The target was an adenosine deaminase domain-containing protein from Aspergillus. Its binding site spanned a short strand and the surrounding helices and loops, with both nonpolar and charged side chains. None of these minibinders was made or tested; all structures and outcomes were computed.

Target sequence: MSSSNAVLANATIREYRDLIRNQDDEFIKQMPKVEMHVHIEGTMTPELRWPLAVRHRIPIPNPRTGKYCRDLSELKGLYDLLDDLEQGGVEGGMLRFFELYYGGFDVLRDEEDFYLLAMNYFQRAARMNIRYCEPFFDPQGHTRRGVSLDTVMKGLQRAQLEAAEKLNACTETSISEHIG

Starting binder: MASLEELRRRYERAFKALAREDGLNPDAVTVELREIPAAESGRGPYLEVIIRRRSTGQPRILAIPPEFYARLR

Predicted complex (target, then binder):
């Protein structure tokens, strides 16, 4: 019987009993969690993509209007449209998903972009007490666009170190390349 | 001690609230809970929180490790 495990278990049990007695969603949020198989490019949100697109002067096509998105609200509408297309059952929801997904690669060019991408995920992970995560990335999706793997890794690693230090989130992280 | 269905509803509410805060459609978010038995895990049982959007894409899977899940039950 491990005595160190018993000591940690007792302290943890006391903490959880106190949370349960106070009864709210904080207990659910603070349960330690592990997130596996995170494709980091897929964590892009319209709120992140829009300012990056503006910074790089990369207009985002809006197939609903045949023009470019005028603002963040229109971009959010494209993400919501993907959900509606799934409801209809006829449209190529998978095709629309890939257009939004790979369109997000277009705004990821320098180290700062990859830092912001990963920090955007880590900040969300902290709100749900995710202690360990395994982000993957698609190296060919970036090198095909002239972005070196070194640029990708430096941005992701800088974010991971800052998140562990300042957010106490994903303090243990395994960053790897997507194979295949 | 909360039932799995009670926990599912609480997690679903929490992730819908997070989606709303992030400007995403909360109605597209659903949550499933899956208990992974000891026979399958090779350790004590643990809980998976599976978060899905209505659209296509890979679900998020959050694991609550056995040592913490065991203390909930």
């Amino acid at each position: 019987m491990s005595s160190s495990n018993a000591v940690l278990a007792n302290a943890t049990i006391r903490e959880y009993r106190d949370l349960i007695r106070n009864q709210d969603d904080e207990f659910i949020k603070q349960m330690p969690k592990v997130e596996m198989h995170v494709h980091i490019e897929g964590t892009m949100t319209p709120e992140l993509r829009w300012p990056l697109a503006v910074r790089h002067r990369i207009p985002i096509p809006n197939p609903r209007t045949g023009k470019y998105c005028r603002d963040l609200s229109e971009l959010k509408g494209l993400y919501d449209l993907l959900d509606d297309l799934e409801q209809g059952g006829v449209e190529g929801g998978m095709l629309r998903f890939f257009e939004l997904y790979y369109g997000g690669f277009d705004v990821l060019r320098d180290e700062e972009d990859f830092y912001l991408l990963a920090m955007n995920y880590f900040q969300r992970a902290a709100r749900m007490n995710i202690r360990y995560c395994e982000p993957f990335f698609d190296p060919q999706g970036h090198t095909r666009r002239g972005v070196s793997l070194d640029t990708v890794m430096k941005g992701l690693q800088r974010a991971q170190l800052e998140a562990a230090e300042k957010l106490n989130a994903c303090t243990e992280t395994s960053i790897s390349e997507h194979i295949g | 001690m909360a039932s799995l269905e009670e926990l599912r509803r609480r997690y679903e509410r929490a992730f819908k609230a997070l989606a709303r805060e992030d400007g995403l459609n909360p109605d597209a978010v659903t949550v499933e809970l899956r208990e992974i038995p000891a026979a399958e895990s090779g350790r004590g049982p643990y809980l998976e929180v599976i978060i899905r959007r209505r659209s296509t894409g890979q679900p998020r899977i959050l694991a609550i490790p056995p040592e913490f899940y065991a203390r909930l039950r």

Each variant was built from the best design so far and compared with it. Mutations always refer to the binder.

## Variant 1

In D22N/G23D/S55Y/T56L, the old D22 had formed salt bridges with target R124 and R127, S55 had hydrogen-bonded to target D83, and T56 had touched target M94. The model found this variant far less likely to bind. It could not be placed reliably, perhaps because neutral asparagine cannot balance two arginines as aspartate does.

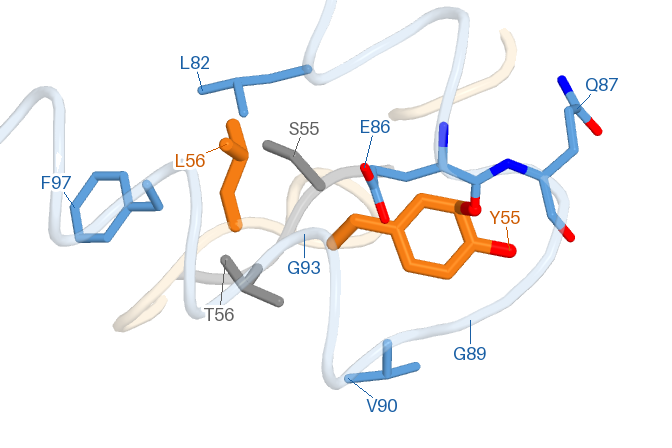
S55Y and T56L near target L82, E86 and F97, with old side chains gray, new ones orange and target residues blue. Throughout, dashed lines are the polar contacts of just the one model drawn; the text counts only contacts that most of the models share.

## Variant 2

L18Y/R54T/L62N replaced a loosely engaged arginine and two leucines, L18 against target R127 and L62 against target K33, E35 and I130. Predicted binding was about as likely as before, and the starting design was kept. In a shifted pose, Y18 met target K29 and M128, while N62 hydrogen-bonded to target E35. New contacts may have offset lost packing.

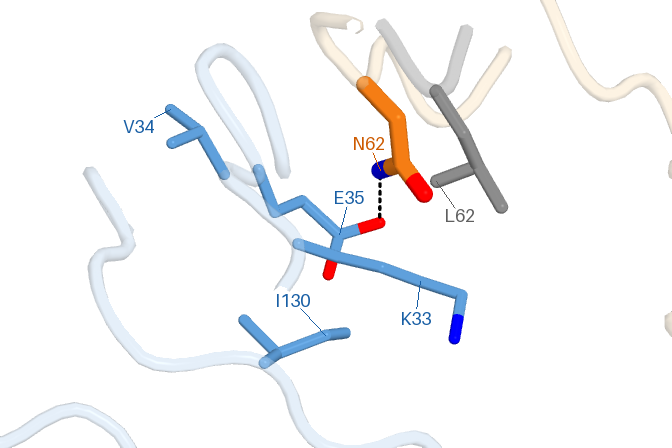
L62N beside target K33, E35 and I130.

## Variant 3

Y11R/F15S/F68V removed three aromatic rings that had rested on the target: Y11 on I28 and K33, F15 on M128, and F68 on M31 and P32. By the model, binding became far less likely. The binder shifted, and R11 and S15 only grazed the target, suggesting that this nonpolar surface needed larger hydrophobic partners.

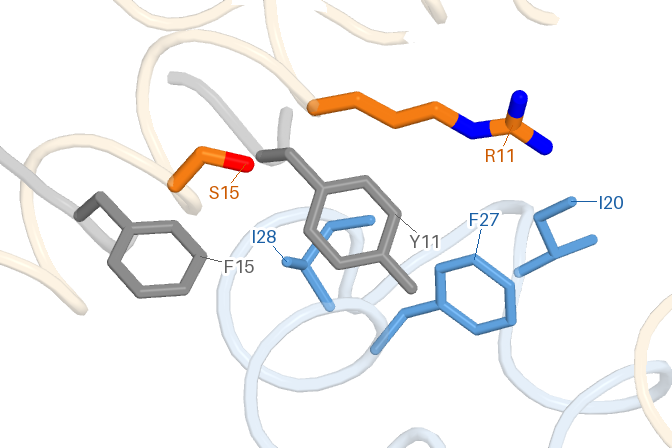
Y11R and F15S near target I20, F27 and I28, with the old binder overlaid on the new pose.

## Variant 4

D22N/G23E/N25E/P65I changed the aspartate paired with the target arginines and three residues making only glancing contact. The result was much less likely to bind in the model. It sat differently, with N22 on target M128 and E23 near target E47. Lost salt bridges and repulsion between the glutamates were plausible causes.

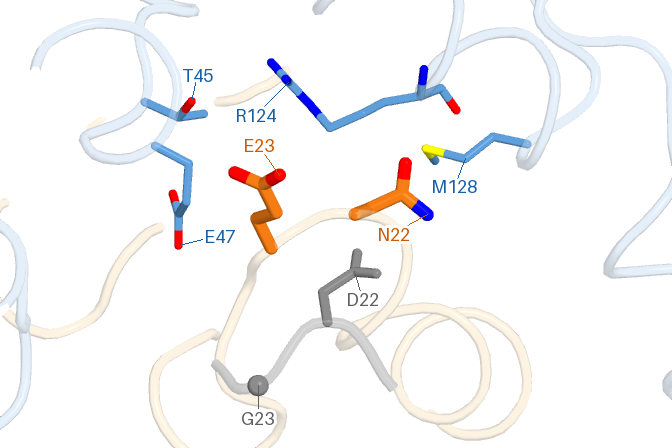
D22N and G23E near target E47, R124 and M128, with the old binder overlaid on the new pose.

## Variant 5

Before L18K/R53V/S55M/I61S, L18 had leaned on target R127, while R53 and S55 had both engaged target D83. The predicted likelihood of binding fell sharply, and no dependable pose emerged. Lysine may have been repelled by the target arginines, though its effect could not be separated from the others.

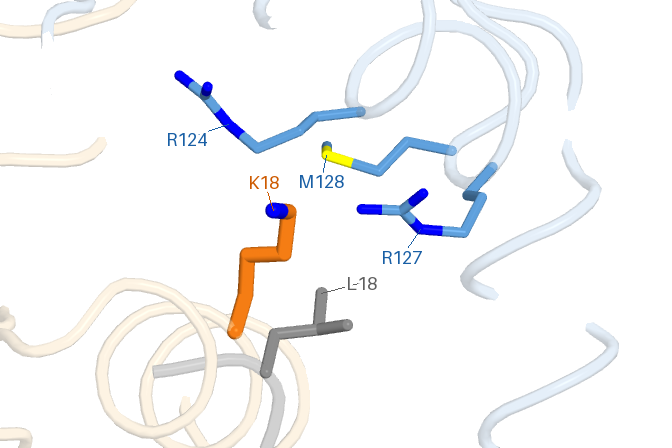
L18K beside target R124, R127 and M128.

## Variant 6

R10N/S55I/R71F/L72M altered R10 on target I28, S55 on target L82 and D83, the unengaged R71, and L72 on target F27 and M31. The model rated it less likely to bind. F71 reached target I13 and R17, but apparently did not compensate for I55 losing the hydrogen bond and N10 and M72 packing less.

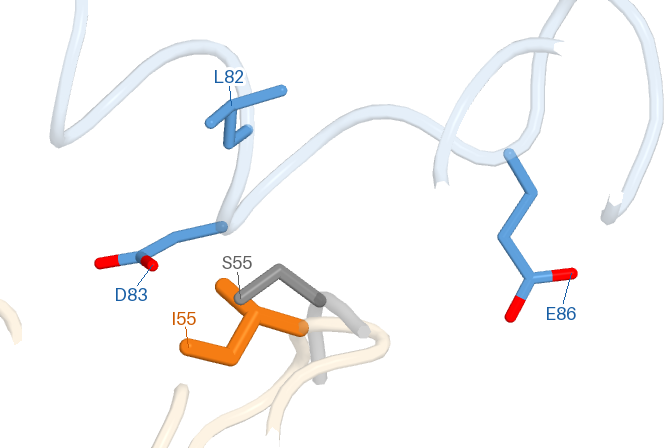
S55I near target L82, D83 and E86.

## Variant 7

D22K/T56L/L62R replaced the partner of target R124 and R127, the threonine on target M94, and the leucine beside target K33. Binding was predicted to be far less likely, with no convincing placement. Both new positive charges would have faced positive target residues, making repulsion a reasonable explanation.

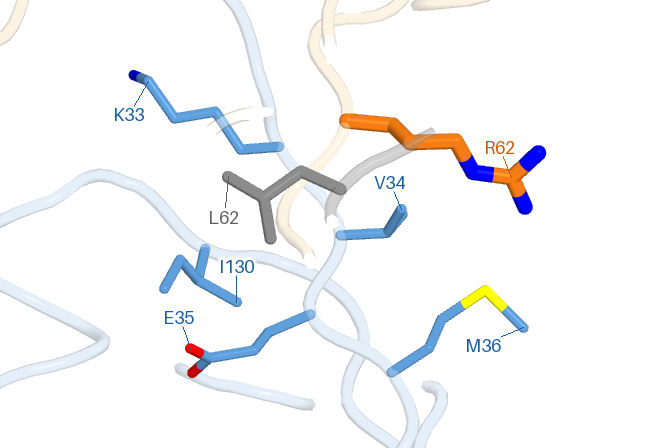
L62R among target K33, E35 and I130.

## Variant 8

L7I/L18I/R60F/I64L combined three swaps between leucine and isoleucine, near target I28, R127 and M31, with removal of the R60 salt bridge to target E35. This design was far less likely to bind, by the model, and its pose was uncertain. Phenylalanine cannot pair with a carboxylate, although the altered branching elsewhere could also have mattered.

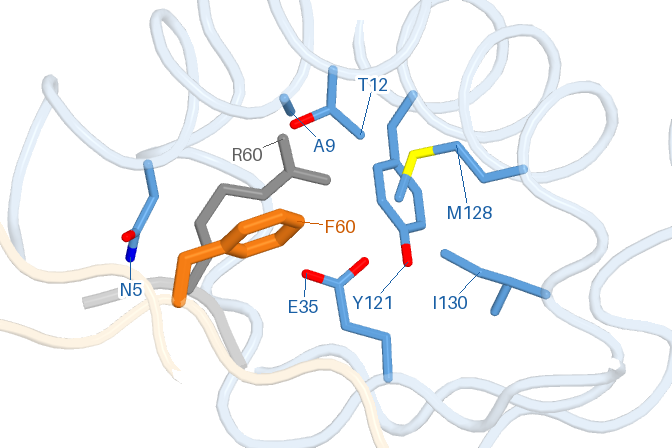
R60F near target E35, Y121 and I130.

## Variant 9

Y11F/I64V/F68Y made small changes to residues covering target I28, M31, P32 and K33; Y11 had also hydrogen-bonded to the backbone of target I28. The model judged it more likely to bind, and all three mutations were carried forward.

F11, V64 and Y68 stayed on target I28, M31 and P32, respectively, and binder I61 gained a backbone hydrogen bond with target M36. Subtle repacking may have let the two strands pair more fully, but no single mutation could be credited.

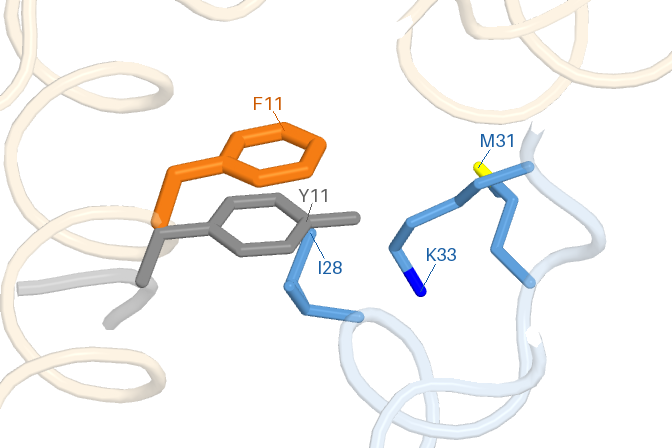
Y11F beside target I28, M31 and K33.

## Variant 10

R60Q/I61T/L62F/L72D changed three strand residues contacting target E35, M36 and I130, plus the leucine on target F27 and M31. Against the best design so far, predicted binding was far less likely. Q60 offered target E35 a hydrogen bond in place of a salt bridge, and D72 lost steady contact. Aspartate, which is costly to pull from water, probably suited that nonpolar patch poorly.

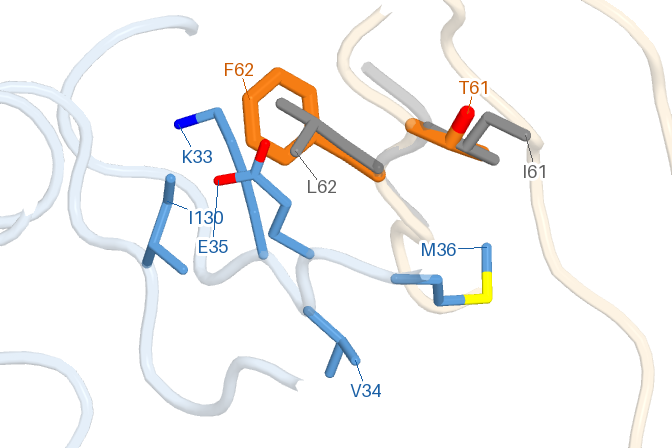
L62F and I61T along target K33, E35, M36 and I130.

## Variant 11

In F15W/A28S/I51V/P59V, F15 had touched target M128 and A28 target D83, while I51 and P59 had no lasting target contact. Binding became more likely in the model, making this the best design so far.

W15 remained on target M128, V59 brushed target H37 and V38, and binder N25 gained hydrogen bonds to target D80, although the R53 salt bridge to target D83 disappeared. Tryptophan's broader ring may have helped, as may valine, which fits a strand better than proline.

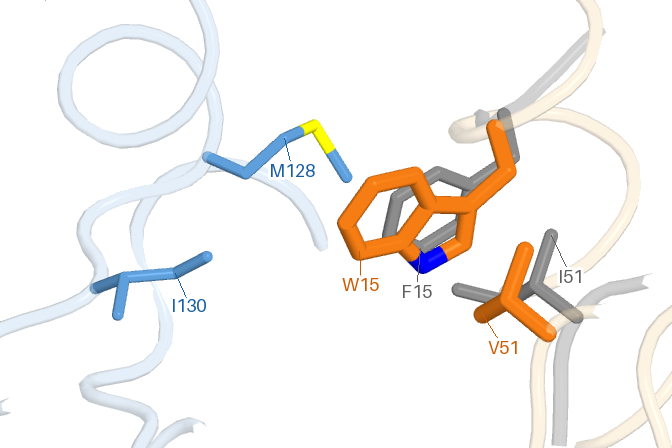
F15W and I51V with target M128 and I130.

## Variant 12

G23W/T56W/Q58T replaced a glycine near target E47 and K76, a threonine on target Y79 and L100, and a glutamine hydrogen-bonded to the target backbone at H39 and G42. The model made it much less likely to bind. W56 found target Y79, L82 and F97, but the hydrogen bonds from binder positions 58 and 25 vanished. Threonine was probably too short, and the tryptophans may have displaced the loops.

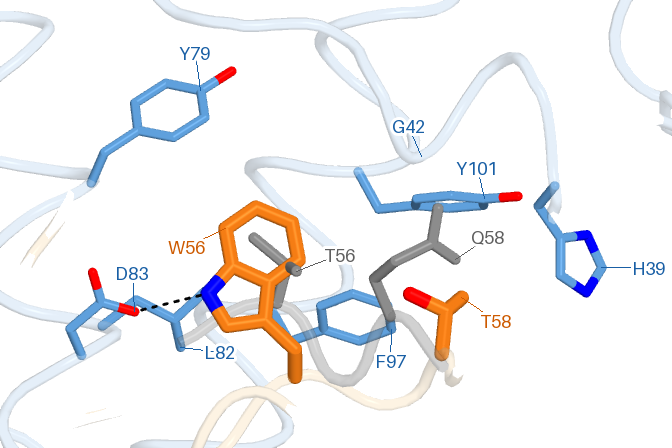
T56W and Q58T near target H39, G42, Y79 and F97.

## Variant 13

R60Q/I61T/L72P affected the salt bridge to target E35, backbone pairing with target M36 and H37, and packing against target F27 and M31. The computed likelihood of binding dropped. Q60 kept a hydrogen bond, but T61 lost target H37 and P72 lost target M31. Weaker charge pairing and a proline in the helix could each have contributed.

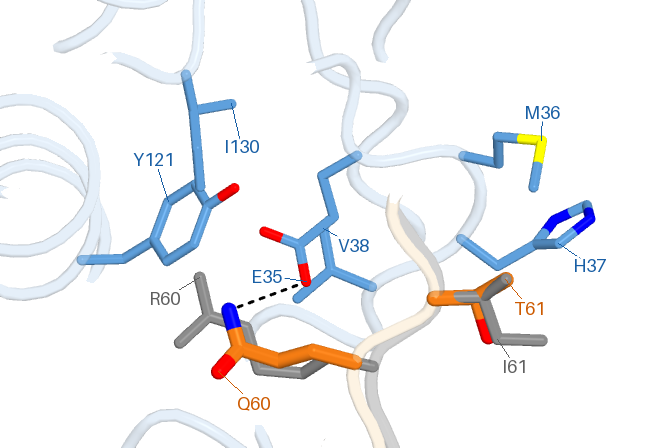
I61T and R60Q beside target E35, M36 and H37.

## Variant 14

Before R10A/E21R/A63G/R71K, R10 and E21 had formed salt bridges with target D25 and R127, A63 had touched target M36, and R71 had grazed target F27. This variant was less likely to bind, according to the model. R21 now faced a like charge, and G63 kept its backbone bond to target V34 but lost the packing. Those changes and the missing salt bridges probably outweighed new contacts with target Y16.

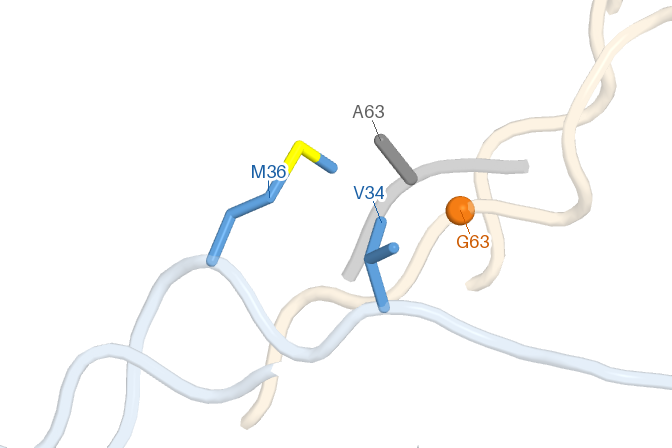
A63G next to target V34 and M36.

## Variant 15

I61Y/A63Y/Y68V changed two residues paired with target V34, M36 and H37, and the ring over target M31 and P32. Modelled binding became far less likely. Most contacts survived, though Y61 lost the backbone bond to target H37, so contacts alone did not explain so large a drop. The tyrosines may have crowded the paired strands.

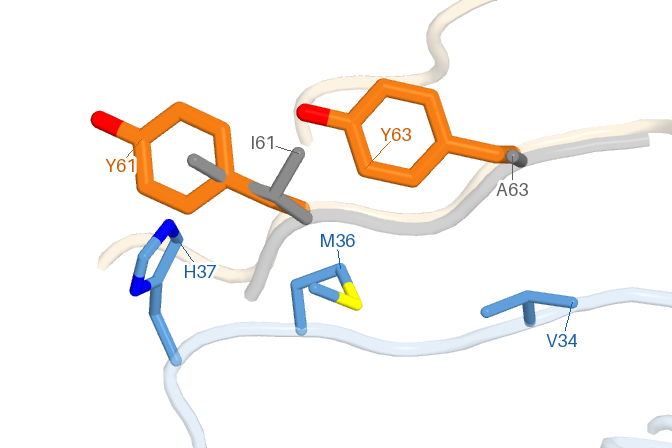
I61Y and A63Y against target V34, M36 and H37.

## Variant 16

F11I/D22E/R54Y/L62K altered F11 on target I28, D22 at the target arginines, the peripheral R54, and L62 on target K33, E35 and I130. The model considered binding far less likely and settled on no reliable pose. Lysine beside target K33 may have been repelled, and glutamate's extra length may have upset the salt bridges.

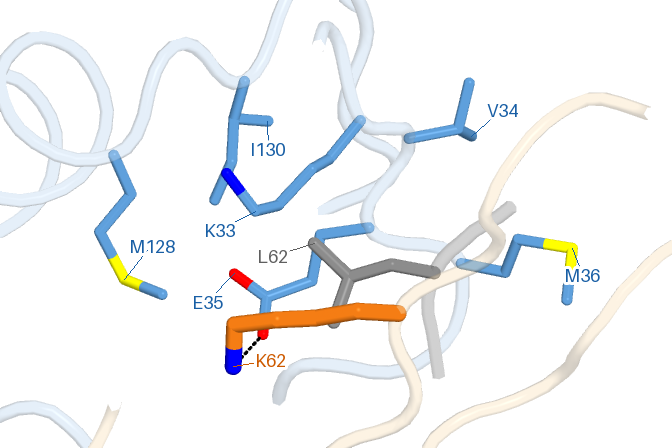
L62K among target K33, E35 and I130.

## What the predictions favored

Variant 11 was the best overall, carrying Y11F/F15W/A28S/I51V/P59V/I64V/F68Y. By the model, it was far more likely to bind than the start, and its interface was predicted with confidence.

Final binder: MASLEELRRRFERAWKALAREDGLNPDSVTVELREIPAAESGRGPYLEVIVRRRSTGQVRILAVPPEYYARLR

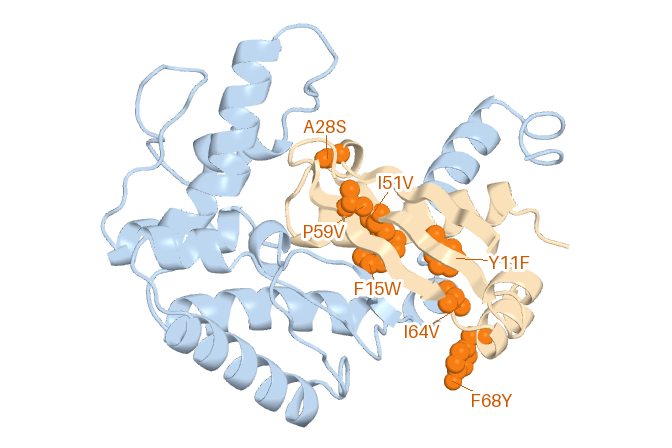
The final complex, with the target pale blue, the binder pale orange and side chains that differ from the start as orange spheres.

Because mutations always came in groups, the lessons for individual positions remained inferences. The predictions favored a binder strand paired with the target backbone at V34, M36 and H37, using the aliphatic residues I61 and A63. Around it, they favored hydrophobic cover: aromatic rings at binder positions 11, 15 and 68 over target I28, M128 and P32, with V64 and L72 on target M31.

The preferred polar contacts joined acidic binder E21 and D22 to the target's R124 and R127 patch, and basic binder R10 and R60 to target D25 and E35. Binder N25, S55 and Q58 added hydrogen bonds to the target backbone.

The changes to avoid were those seen in designs predicted to bind less well: neutralizing or reversing the paired charges, placing positive charge at binder position 18 or 62, removing the aromatic rings, replacing L72, and putting bulky rings at 61 and 63 or in the contacting loops.